The binder covered a surface formed mainly by two helices of a DUF4304 domain-containing protein from Roseburia inulinivorans. Aliphatic side chains and a tyrosine offered places to pack, with lysines and glutamates scattered among them.

Target sequence: MNNTEFKKIVQEITSKYGFMYCKKNYYYNSDKIIVVINLQKSNFDNSYYINYGFYVKDIHNDLQYPKNNECDITGRFLNETNKGIYQLDTMNAEELVVSLEKNILNSTTVSPIT

Starting antibody Fv: VH: QVQLQESGPGLVKPSETLSLTCTVSGGSISRRFLDWGWIRQPPGKGLEWIGSIFNLRKITYNPSLKSRVTISVDTSKNQFSLKMNSMTAADTAVYYCARLQSGVGLSSSGDSDYNKEYWGQGTLVTVSS VL: QSALTQPPSVSGAPGQRVAISCTGSSADPGSLIVYHWYQQLPRTAPKLLIYGFGRRASGVPDRFSGSQSGTSASLVITGLQPEDEADYFCQSLDIFSNYRVFGTGTKVTVL

Binder residues carry H: for the heavy chain or L: for the light, while target residues have no prefix. Numbering is sequential along each chain. One helical stretch ran from K8 to Y17, the other from A93 to T109. All structures and binding outcomes were computed, and none was measured. The starting Fv served as the first lead.

## Candidate 1: H:S102->A

In CDR-H3, H:S102 only grazed K16. Carrying H:S102->A, the binder was predicted to hold the target more strongly than the starting design did. The alanine made a backbone hydrogen bond to K16. Since a methyl group cannot form such a bond, losing the hydroxyl may have helped the main chain settle into position. This candidate became the current lead.

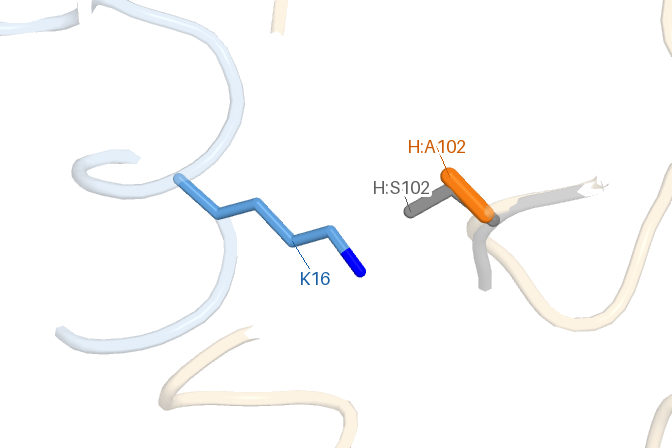
H:S102->A beside K16, with the old side chain in gray, the new one in orange and the target's residues in blue. Only one of the repeated predictions is pictured each time, with dashes for its possible hydrogen bonds; the text follows the consensus of the predictions, so the two can differ.

## Candidate 2: H:F33->L

The ring of H:F33, in CDR-H1, rested against Y17, I104 and L105, spanning both helices. What this mutation did was sharply reduce predicted binding. No reliable pose emerged, so new contacts could not be assigned. Leucine is also hydrophobic, but it probably lacked the broad, flat face needed to cover this patch.

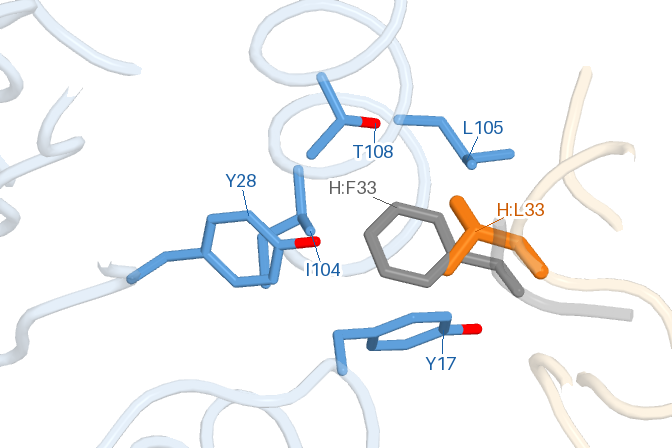
H:F33->L with Y17, Y28, I104, L105 and T108.

## Candidate 3: H:S107->F

H:S107, in CDR-H3, formed a hydrogen bond with E80. With phenylalanine in its place, modelled binding worsened greatly. The ring packed on L105, but the hydrogen bond was gone and H:F33 lost touch with I104. The added bulk may have disturbed neighboring packing by more than the new contact could repay.

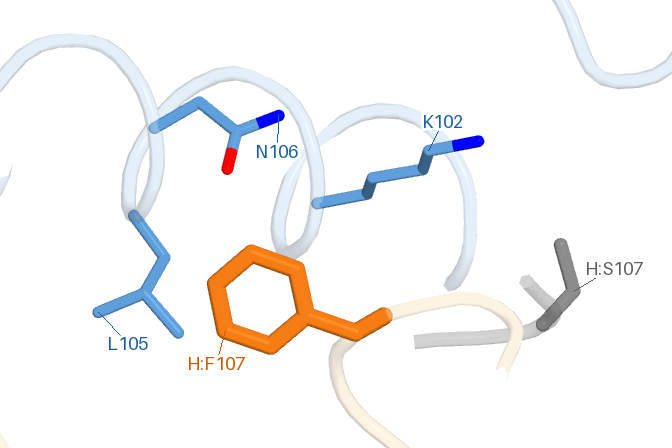
H:S107->F near K102, L105 and N106, with the old binder laid onto the new pose.

## Candidate 4: H:Y114->Q

Further along CDR-H3, H:Y114 lay against L105. As for its replacement by glutamine, predicted binding was essentially unaffected. The new side chain scarcely reached L105, suggesting that the tyrosine's packing had contributed little. The current lead was retained.

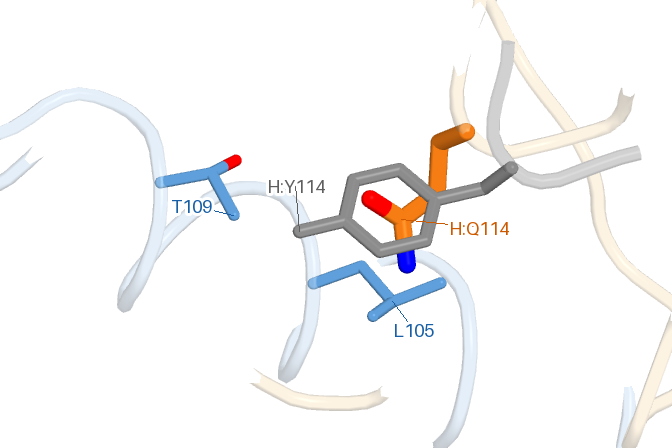
H:Y114->Q with L105 and T109.

## Candidate 5: H:V104->Q

H:V104, also in CDR-H3, packed on V97 and V98 while its backbone hydrogen-bonded to E101. Once glutamine was substituted, binding was expected to fall far below that of the current lead. The complex could not be modelled with confidence. A longer, polar side chain may have been hard to accommodate where the loop ran so close to the helix.

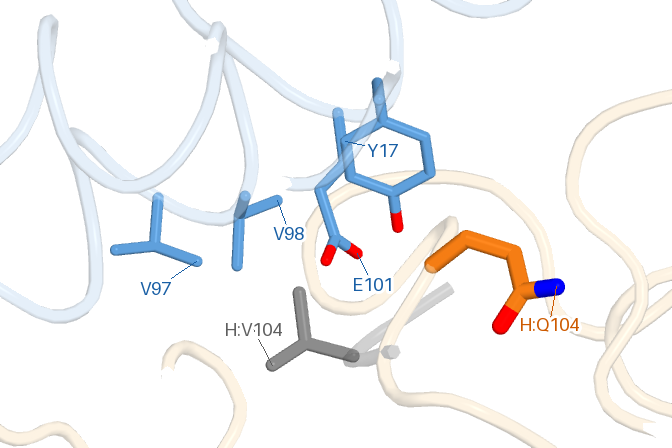
H:V104->Q near Y17, V97, V98 and E101, with the variant laid onto the earlier design's pose.

## Candidate 6: H:F54->S

In CDR-H2, H:F54 leaned on K16 and Y17. What serine produced here was much weaker predicted binding. It kept no consistent contact with the target, and H:L106 came away from L105. H:R32 gained hydrogen bonds to T108 and the backbone of Y17, and H:R57 met G18, but these evidently did not make up for a ring that could cover a tyrosine and the hydrocarbon stem of a lysine.

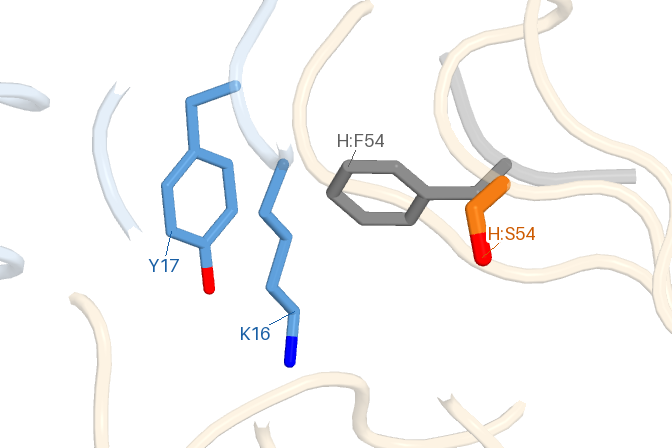
H:F54->S with K16 and Y17.

## Candidate 7: L:L32->D

L:L32, in CDR-L1, made a hydrophobic contact with V97. Carrying aspartate there, the binder formed a far weaker predicted interaction than the current lead, with no dependable pose. The likely cost was that of stripping water from a carboxylate and setting it against a valine, which offers no compensating charge.

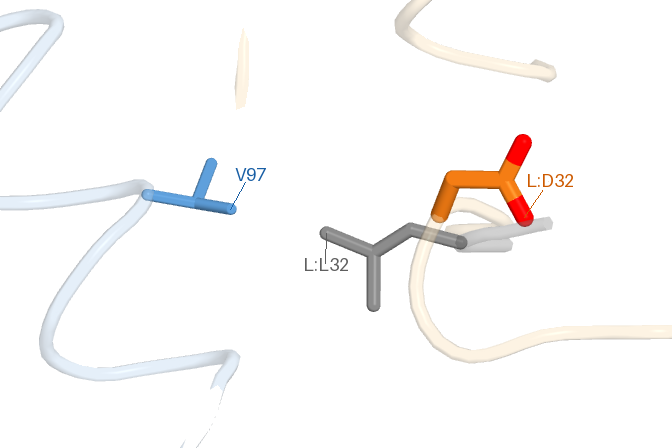
L:L32->D beside V97.

## Candidate 8: L:F96->M

In the current lead, L:F96 of CDR-L3 covered I9, E12 and I13. What methionine did was lower computed binding. It still packed on E12 and I13 but missed I9, and the backbone hydrogen bond from L:G30 to K8 disappeared. A flexible chain apparently covered this helix less well than a rigid ring.

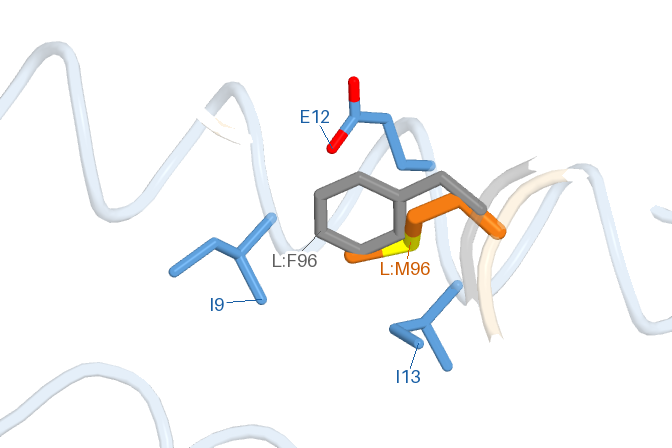
L:F96->M with I9, E12 and I13.

## Candidate 9: H:R32->P

H:R32, in CDR-H1, lay against the strand residue Y28. When it became proline, predicted binding held at about the same level. The proline touched T114, the last residue of the target sequence, instead. Neither the charge nor the reach of arginine seemed essential, and the mutation was not carried forward.

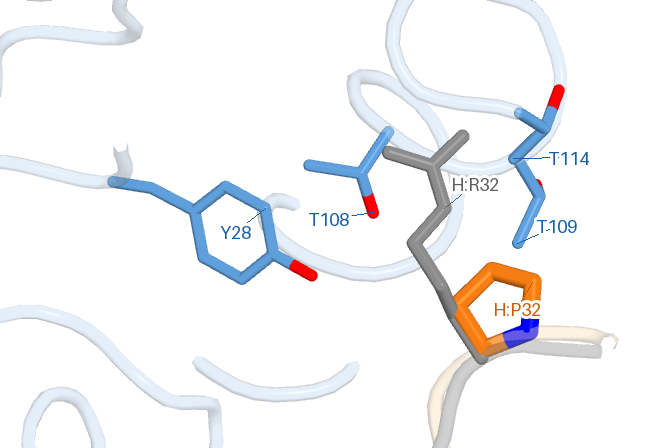
H:R32->P with Y28, T108, T109 and T114.

## Candidate 10: L:F96->H

This mutation exchanged the phenyl ring lying over I9, E12 and I13 for an imidazole. Predicted binding suffered. Histidine packed on E12 and hydrogen-bonded to its backbone, but left both isoleucines. Elsewhere, L:L32 picked up I9 and H:F33 lost I104. A smaller, polar ring probably suited the isoleucines poorly, even with a hydrogen bond in return.

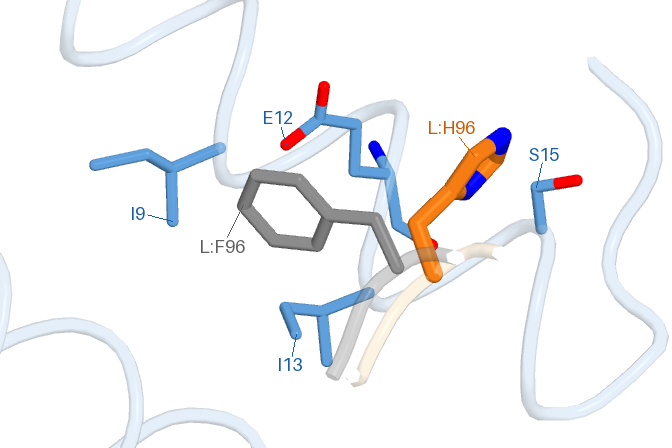
L:F96->H with I9, E12, I13 and S15.

## Candidate 11: L:F96->L

Here a branched aliphatic side chain replaced the same ring over I9, E12 and I13. With leucine in place, binding was expected to drop steeply relative to the current lead. Only the packing on E12 remained at this position, and L:G30 again lost its bond to K8. Together, the substitutions suggested that the site needed both the breadth and the nonpolar character of phenylalanine.

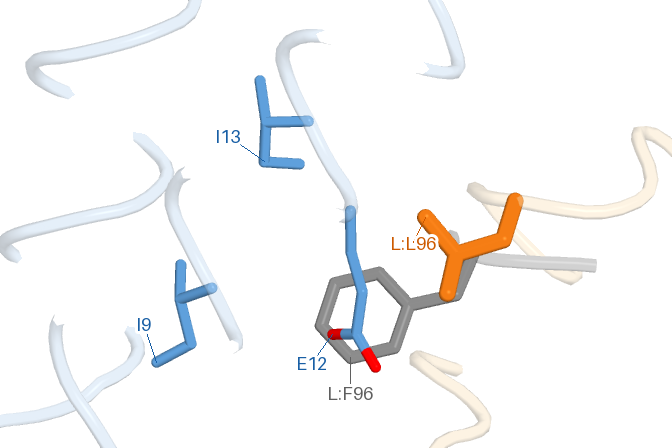
L:F96->L with I9, E12 and I13.

## Candidate 12: L:I95->L

L:I95, in CDR-L3, engaged K16 through a backbone hydrogen bond. What the change to leucine produced was tighter predicted binding. The bond persisted, while H:F33 lost its contact with I104, so the contacts did not explain the gain. Moving the side-chain branch away from the backbone may have eased the loop's conformation. This candidate, which also carried H:S102->A, became the current lead.

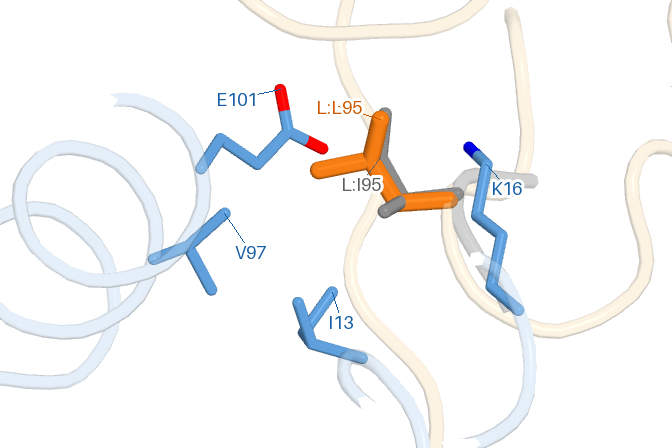
L:I95->L with I13, K16, V97 and E101.

## Candidate 13: H:V104->A

This time alanine replaced the valine that packed on V97 and V98 and bonded to E101 through its backbone. Carrying H:V104->A, the binder was predicted to interact more strongly than the current lead. The packing on both target valines vanished, but the bond to E101 survived. H:F33 regained I104 and H:S108 formed a hydrogen bond to K102, although L:R55 also came near the like charge of that lysine. Taken with the glutamine result, this suggested a cramped position where a small side chain let the loop seat better. The mutation was kept.

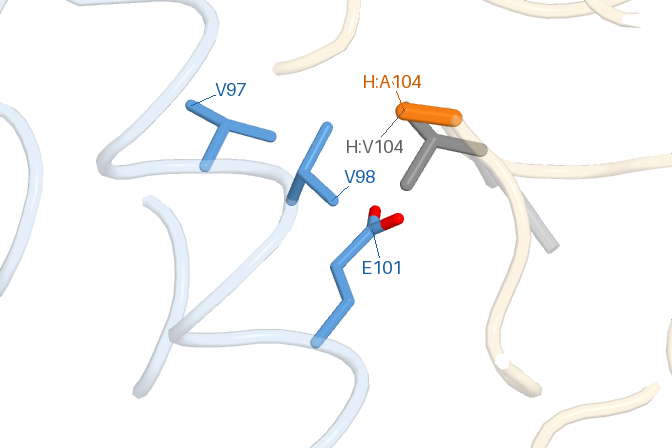
H:V104->A with V97, V98 and E101.

## Candidate 14: H:R32->Q

In the current lead, H:R32 now packed on T108 and T109 and hydrogen-bonded to the backbone of T108. What glutamine did was leave predicted binding about as it was. It packed on Y28 and hydrogen-bonded to it, while H:S108 traded its hydrogen bond with K102 for packing. As with proline, one set of contacts seemed interchangeable with another, and arginine stayed.

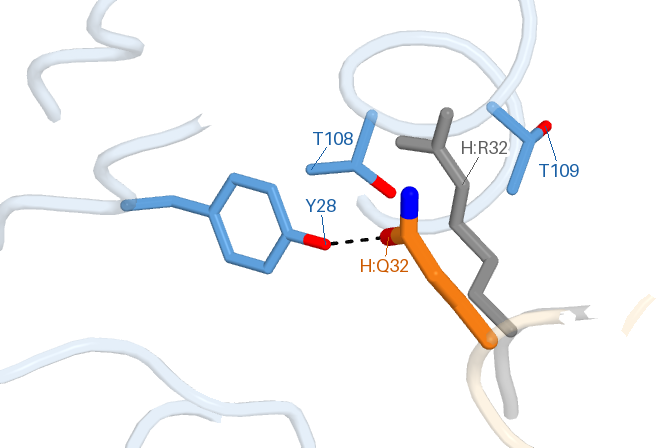
H:R32->Q with Y28, T108 and T109.

## What the target asked of a binder

The best design was candidate 13, combining H:S102->A, L:I95->L and H:V104->A. Its interface was modelled with confidence, and its predicted binding was far better than that of the starting Fv.

Final sequence: VH: QVQLQESGPGLVKPSETLSLTCTVSGGSISRRFLDWGWIRQPPGKGLEWIGSIFNLRKITYNPSLKSRVTISVDTSKNQFSLKMNSMTAADTAVYYCARLQAGAGLSSSGDSDYNKEYWGQGTLVTVSS VL: QSALTQPPSVSGAPGQRVAISCTGSSADPGSLIVYHWYQQLPRTAPKLLIYGFGRRASGVPDRFSGSQSGTSASLVITGLQPEDEADYFCQSLDLFSNYRVFGTGTKVTVL

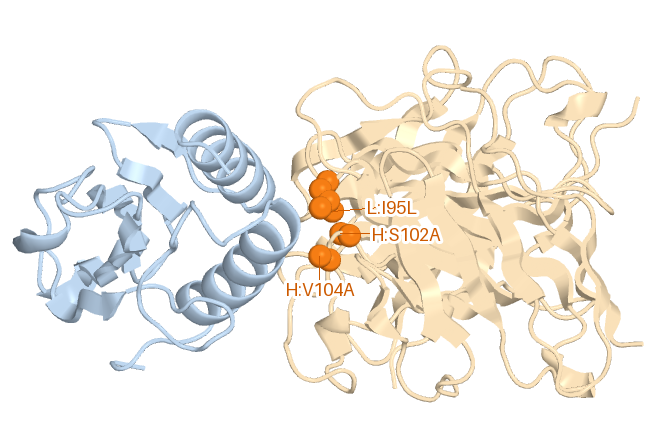
The whole final complex, with the target in pale blue, the binder in pale orange and the side chains that differ from the start as orange spheres.

The predictions favored broad, nonpolar rings at the main packing sites: H:F33 against Y17, I104 and L105, H:F54 against K16 and Y17, and L:F96 against I9, E12 and I13. They also favored a hydrophobic residue, L:L32, opposite V97. Where the binder's backbone made hydrogen bonds to K16 and E101, they preferred alanine at H:102 and H:104, and leucine over isoleucine at L:95. H:32 and H:114 tolerated the substitutions tried.

They argued against shrinking those rings or making them polar, placing an acid against V97, putting a long polar side chain at H:104, or replacing the small, hydrogen-bonding H:S107 with a bulky ring.